The target is Immunity protein 53 from Actinomycetes.

Target sequence: MPSARHPGQNRRMNLTVWLDDWQMQCCGDPFRIGSQVSWTLTDAKKEWLTDVLGAETAETVDAAEEHHGGAAEGAAPTVATVTAISAVHCRYAPRPGDPEGTRYAVPGTGTLTALSSADGWTPDRDALRFVGYLVELAVSGQ

Starting minibinder sequence: MPNELLRELKAQNLDGYSEEELVEYTAEQMVKALALEENRPAADQMSEKQFDALAKKIAERLVEHRKAR

Predicted complex (target, then binder):
């Protein structure tokens, strides 16, 4: 069942959107609460987000931002107002017995920190790597 | 990964590199760093244009760091 929405209201759709750190760092414009943004949205990587955010929070994520400096793969951008920003930090570590040393998000270590603005270069915190943002968007109309 | 890579590159002595050389070196180090990131198929998601843009952004921050010393 889609979310119950009351027909006939002046509709505002809320989306929770994941922004990867590198998407902002390569190609995104800084934004703040109250900014109007125009983002191309795609499917979120739910398995990875579950490791980072936990299952409950990961299920709330509606989309991921595919920032390309304006180029889109034929998808129309979503225009919306930023209503909340959270920086996400998570521990990354190699798994025991992995000879390649590949680093993985350590489940259960994700943290959210409320911010008023984002530029993509939020610092790491001690042993926690900055990995991206969760952003709440208000989309006008339906 | 970009914050960690930037921090690692700042710790190296790259003062003799031109800006162009810093971009090239950063790109090489990004390839290595991306190979060590689990289920971040950034190479699959990141276009060549985005990859180049990110390498340039990291190198720009290295230049700024060098100037501030």
């Amino acid at each position: 069942m889609p979310s119950a929405r009351h027909p006939g209201q002046n509709r505002r759709m809320n989306l929770t959107v994941w922004l990867d750190d590198w998407q902002m760092q390569c190609c995104g414009d800084p934004f703040r609460i109250g900014s109007q943004v125009s983002w191309t949205l795609t499917d979120a990587k739910k398995e990875w987000l579950t490791d980072v955010l936990g299952a409950e929070t990961a299920e709330t994520v509606d989309a991921a931002e595919e920032h390309h400096g304006g180029a889109a793969e034929g998808a129309a951008p979503t225009v919306a107002t930023v209503t909340a920003i959270s920086a996400v930090h998570c521990r990354y570590a190699p798994r025991p017995g992995d000879p390649e040393g590949t680093r993985y998000a350590v489940p259960g270590t994700g943290t959210l920190t409320a911010l008023s603005s984002a530029d993509g270069w939020t610092p790491d915190r001690d042993a926690l790597r900055f990995v991206g943002y969760l952003v709440e968007l208000a989309v006008s109309g339906q | 990964m970009p914050n960690e890579l930037l921090r690692e590159l700042k710790a190296q002595n790259l003062d003799g590199y031109s800006e162009e050389e810093l971009v090239e070196y950063t790109a090489e180090q990004m390839v290595k760093a991306l190979a060590l990131e689990e289920n971040r198929p950034a190479a699959d998601q990141m276009s060549e244009k985005q990859f180049d843009a990110l390498a340039k952004k990291i190198a720009e921050r290295l230049v700024e760091h060098r100037k501030a010393r």

Every structure and verdict on binding here comes from computation, not from experiment.

With the starting binder as the template, what does Arg40→Phe + Gln50→Asp do? The modelled interface deteriorates, and the template stays. In helix 3, phenylalanine reaches target Trp22 but gives up arginine's salt bridge to target Asp20. In helix 4, the shorter aspartate loses glutamine's hydrogen bond to target Gln23 and its packing against Trp22, Cys26 and Cys27. The binder also shifts position.

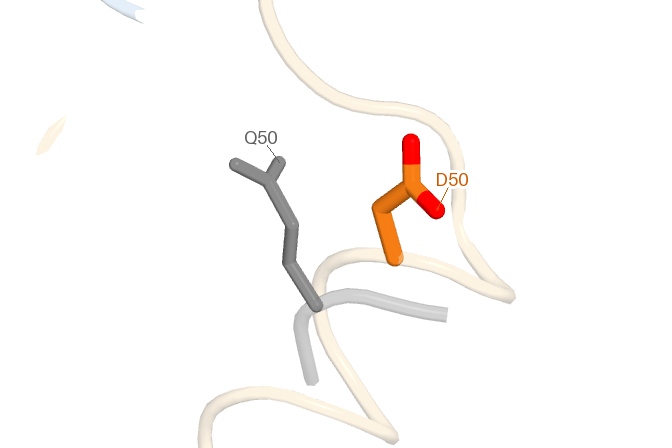
Gln50→Asp, with the old binder overlaid on the new pose, the old side chain gray and the new orange; target residues, elsewhere blue, are too distant to draw. Only one of the repeated predictions is pictured each time, with dashes for its possible hydrogen bonds; the discussion ignores those that don't recur across predictions.

How does Arg61→His in helix 4 fare? It is superior by the score and becomes the template. Histidine still lies against target Trp121 and adds a hydrogen bond to it. That may explain the gain, though contacts elsewhere also rearrange.

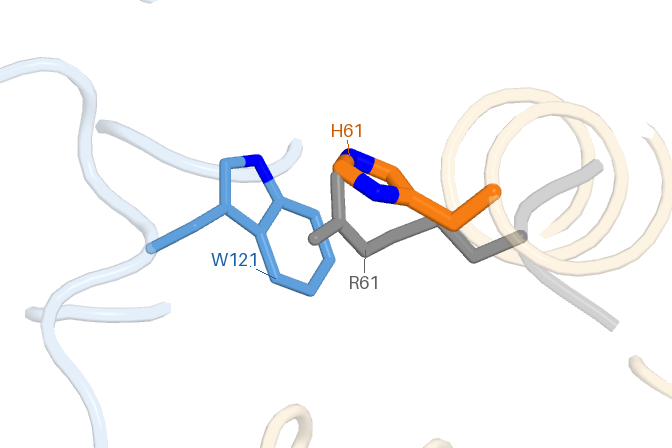
Arg61→His beside target Trp121.

What about Pro2→Met + Met46→Phe? This pair is expected to reduce affinity greatly and is dropped. Met2 keeps proline's contacts with target Gln25 and Trp121 but loses Trp22, which Phe46 touches just as methionine does. Binder Asn3 loses hydrogen bonds to target Gln25 and Asp124, suggesting that the start of helix 1 is disturbed.

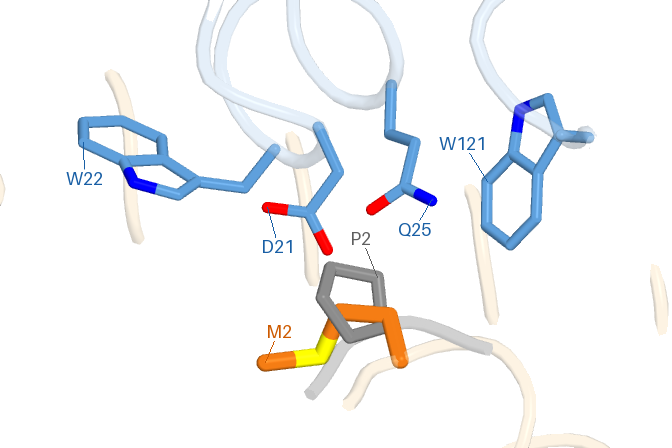
Pro2→Met among target Asp21, Trp22, Gln25 and Trp121.

What follows from Asn3→Ile + Glu37→Asp + Ile58→Trp? The variant is far inferior by the score, with no reliable placement on the target. Isoleucine cannot supply asparagine's hydrogen bonds to target Gln25, Asp124 and the Thr122 backbone, but the shorter acid or bulky tryptophan could also be responsible.

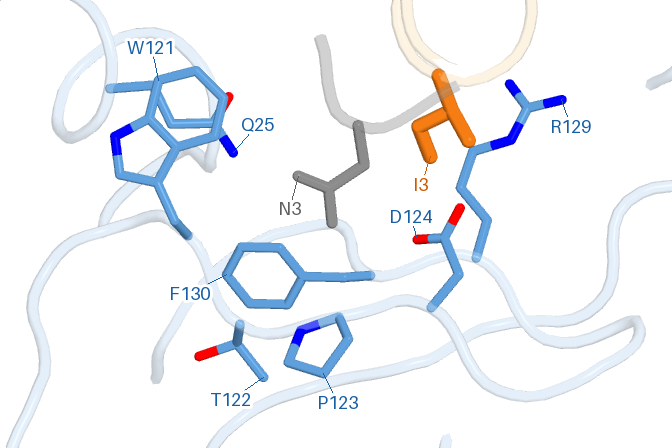
Asn3→Ile laid onto the earlier pose, near target Gln25, Thr122 and Asp124.

Does the loop replacement Asn39→Glu matter? Yes, the modelled interface deteriorates. Asparagine only grazes target Arg129, and glutamate finds no lasting partner. Neighbouring binder Glu38 loses its salt bridge to target Arg103, so the cost may come from rearranging the loop, despite some new contacts.

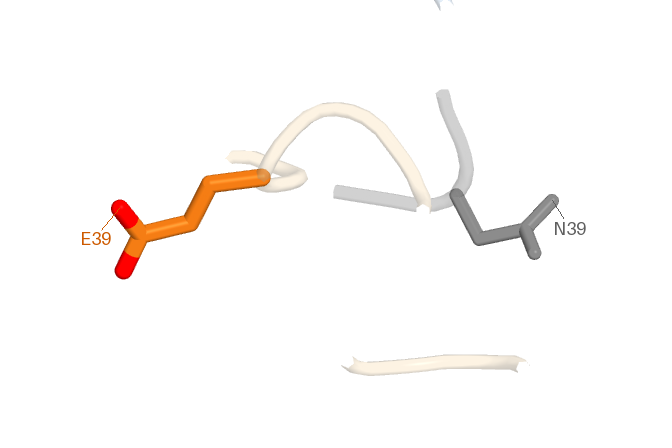
Asn39→Glu, with the old binder overlaid on the new pose and no target residue in range.

Where does Asn3→Lys + Asn39→Trp + Ala42→Phe lead? Predicted affinity falls sharply, and no trustworthy pose emerges. All three side chains grow, including the hydrogen-bonding one at position 3 and the small one against target Trp22. Crowding is plausible, but no replacement can be singled out.

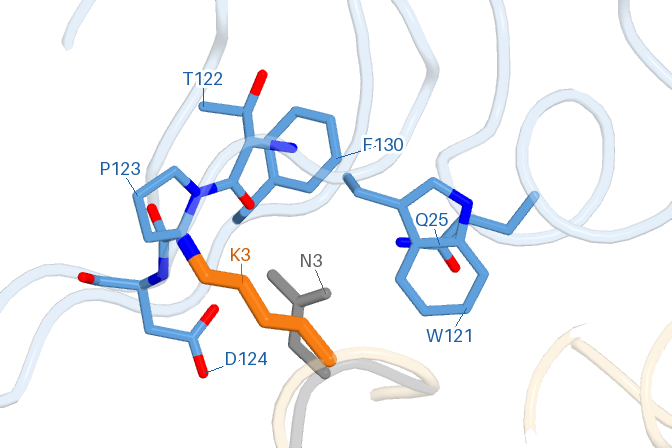
Asn3→Lys laid onto the earlier pose, near target Gln25, Thr122 and Asp124.

What happens when Glu38→Lys reverses a loop charge? It is expected to reduce affinity, so glutamate stays. Glu38 forms salt bridges with target Arg103 and Arg129 and rests against Tyr92, whereas lysine merely brushes target Thr102. A positive side chain probably suits this arginine-rich patch poorly.

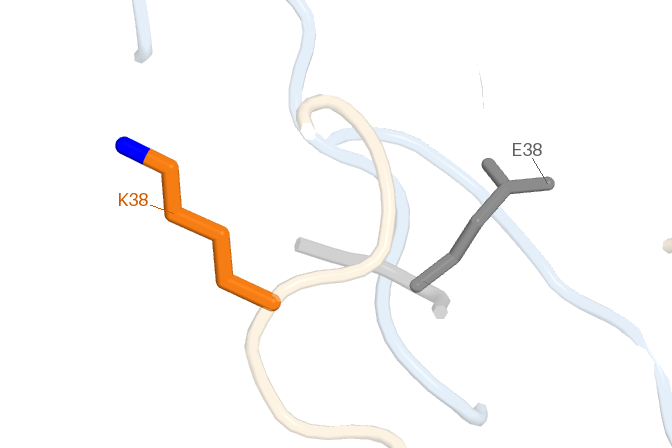
Glu38→Lys, with the old binder overlaid on the new pose and no target residue in range.

How does Glu4→Phe + Gln45→Asp + Gln50→Asp compare with the template? It is far inferior by the score. Phe4 forfeits salt bridges to target Arg103 and Arg129. Asp45 pairs with target Lys45 but sits near the like-charged Asp20. Asp50 trades hydrogen bonds to target Gln23 and the His67 backbone for bonding to the Gly69 backbone. Any of these could contribute.

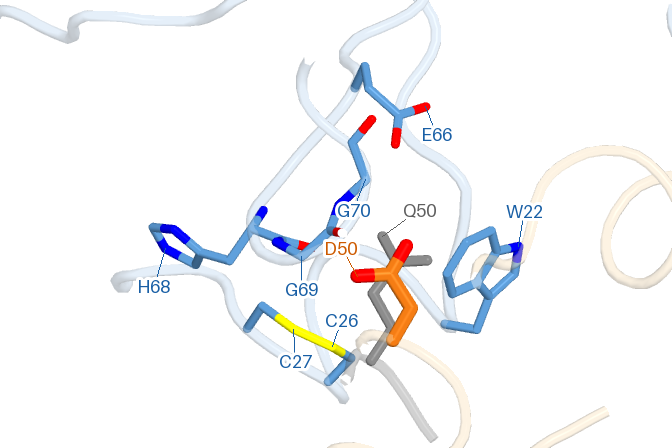
Gln50→Asp near target Trp22, Cys26, His68 and Gly69.

What comes of Pro2→Ser + Ala53→Leu + Leu54→Gly? The modelled interface deteriorates severely, leaving the binder's position uncertain. In the template, Pro2 and Leu54 both rest against target Gln25, and Leu54 also covers target Cys26. Glycine removes that side chain and may loosen helix 4, although its effect is not isolated.

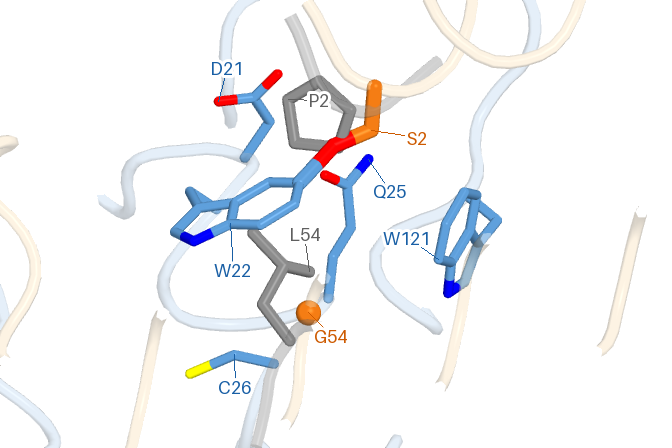
Pro2→Ser + Leu54→Gly near target Trp22, Gln25, Cys26 and Trp121.

And Pro2→Val + Ala53→Ser + Leu54→Arg, at the same positions? This variant is also far inferior by the score and has no dependable pose. Polar and charged groups may be ill suited to the surface around target Cys26, or the loss of proline may matter.

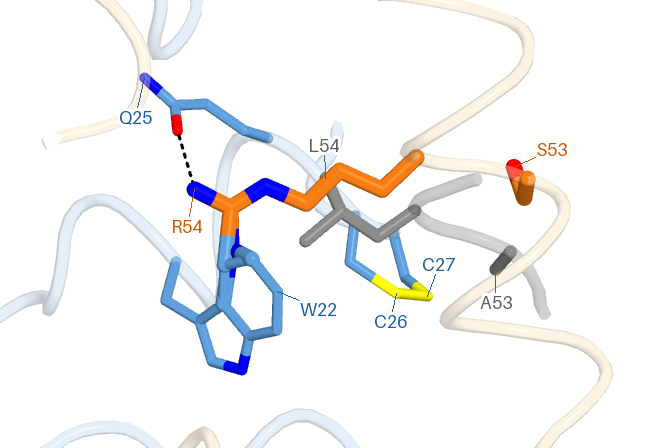
Ala53→Ser + Leu54→Arg near target Trp22, Gln25, Cys26 and Cys27.

What is the effect of Ala42→Ser + Leu54→Tyr? It is expected to reduce affinity substantially. Yet serine adds hydrogen bonds to target Asp20 and Trp22, and tyrosine bonds to target Gln25. Meanwhile binder Asn3 loses its own bond to Gln25, and binder Pro2 leaves target Trp22 and Trp121. The new bonds may not repay that disruption or the cost of shedding water.

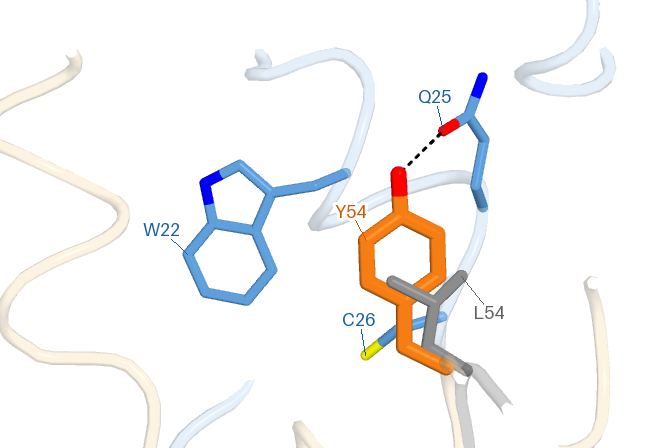
Leu54→Tyr beside target Trp22, Gln25 and Cys26.

How does Lys32→Glu + Gln45→His + His61→Arg turn out? The modelled interface improves, making this the template. His45 keeps contact with target Trp22 and adds packing and a hydrogen bond to target Glu66. Glu32, in helix 2, has no stable partner, while the restored Arg61 touches target Trp121 without histidine's hydrogen bond. His45 is a plausible contributor, but it is never tested alone.

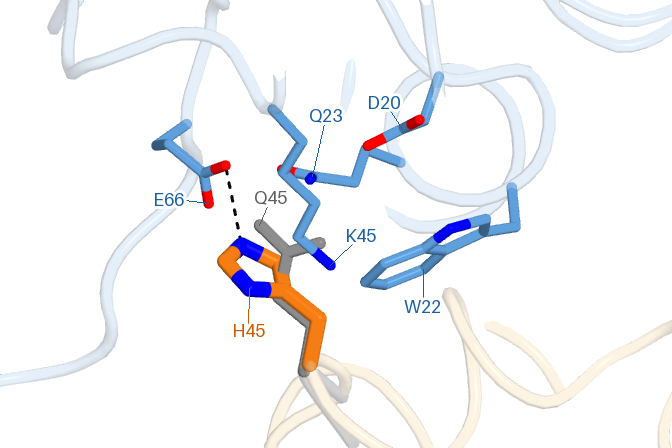
Gln45→His among target Asp20, Trp22, Gln23, Lys45 and Glu66.

What does Leu6→Ile + Arg7→Lys do in helix 1? Conservative as it looks, it is far inferior by the score. Isoleucine still touches target Trp121, but lysine loses arginine's salt bridge to target Asp124. Arginine's reach may matter, as may isoleucine's branching close to the helical backbone.

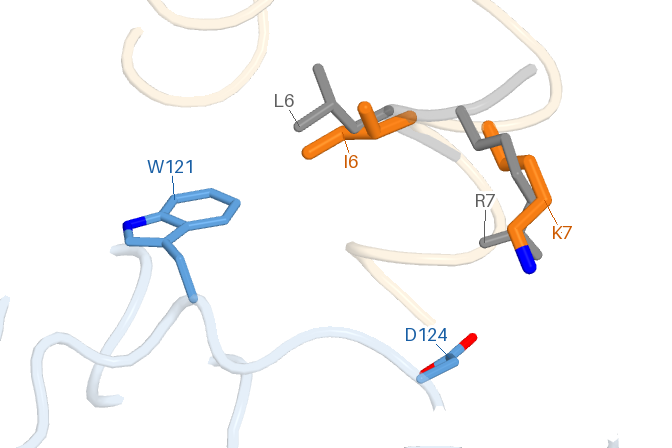
Leu6→Ile + Arg7→Lys beside target Trp121 and Asp124.

What about Arg7→Leu + Pro41→Asn + Ile58→Leu? The modelled interface deteriorates greatly, and the template stands. Asn41 gains a hydrogen bond to target Asp20, and Leu58 settles against target Trp121. These gains may be outweighed by losing position 7's salt bridge to target Asp124 and binder His45's bond to target Glu66.

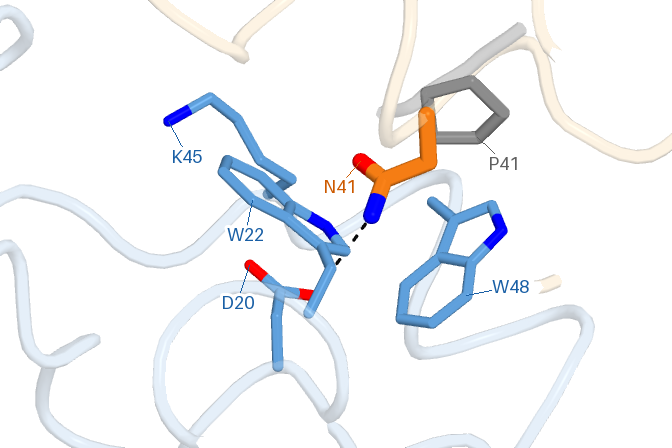
Pro41→Asn among target Asp20, Trp22, Lys45 and Trp48.

Does Ala42→Ile in helix 3 make a difference? Predicted affinity is essentially unchanged, and alanine is kept. Both side chains touch target Trp22, and contacts gained elsewhere appear to balance those lost by the binder's loop.

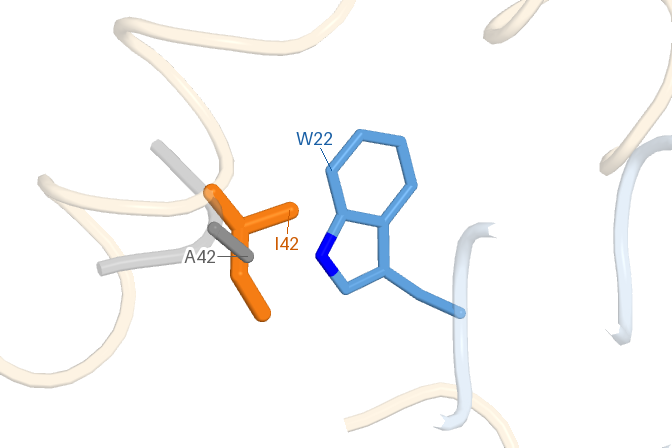
Ala42→Ile beside target Trp22.

Where does Pro2→Glu + Pro41→His lead? It is expected to enhance affinity and becomes the template. His41 keeps proline's contact with target Trp48, extends across Asp20, Trp22 and Lys45, and hydrogen-bonds to Asp20. Binder Gln50 gains bonds to target Trp22, Gln23 and Glu66, while binder His45 loses its bond to Glu66. Glu2 retains contact with target Gln25 but lies near the like-charged Asp21, so His41 seems the likelier source of the gain, though neither is isolated.

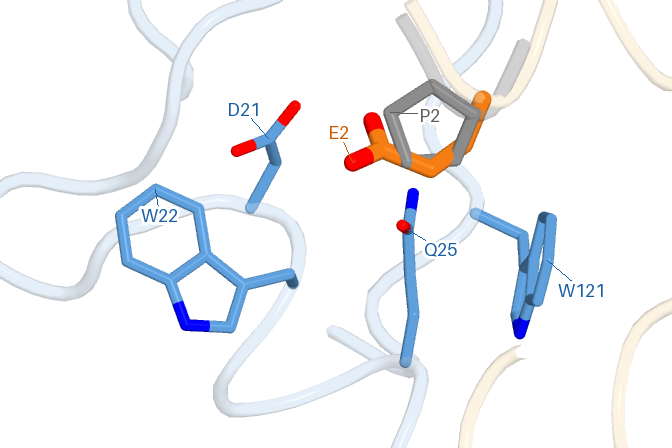
Pro2→Glu among target Asp21, Trp22, Gln25 and Trp121.

The best design overall carries Pro2→Glu + Lys32→Glu + Pro41→His + Gln45→His. It is far superior to the start by the score, and its interface is confidently predicted.

Final sequence: MENELLRELKAQNLDGYSEEELVEYTAEQMVEALALEENRHAADHMSEKQFDALAKKIAERLVEHRKAR

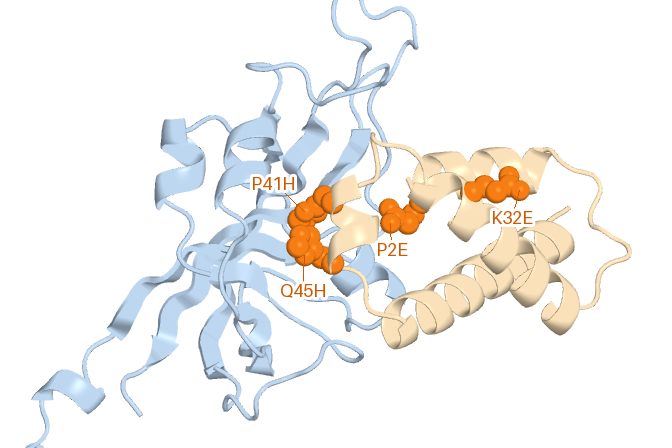
The final complex, with the target pale blue, the binder pale orange and side chains that differ from the start as orange spheres.

What, then, does this target want? The predictions favor covering target Trp22 and its polar rim with binder His41 and His45, alanine or isoleucine at 42, Met46, and a Gln50 long enough to pack and hydrogen-bond. They favor binder Leu54 against target Gln25 and Cys26, and histidine or arginine at 61 against target Trp121. Binder Asn3 supplies hydrogen bonds to target Thr122 and Asp124, while an acidic residue at 38 complements target Arg129.

On the binder, single replacements argue against lysine at 38 and glutamate at 39. Combined replacements argue, less directly, against replacing Asn3 or Arg7, shortening Gln50 to aspartate, or putting glycine, arginine or tyrosine at 54.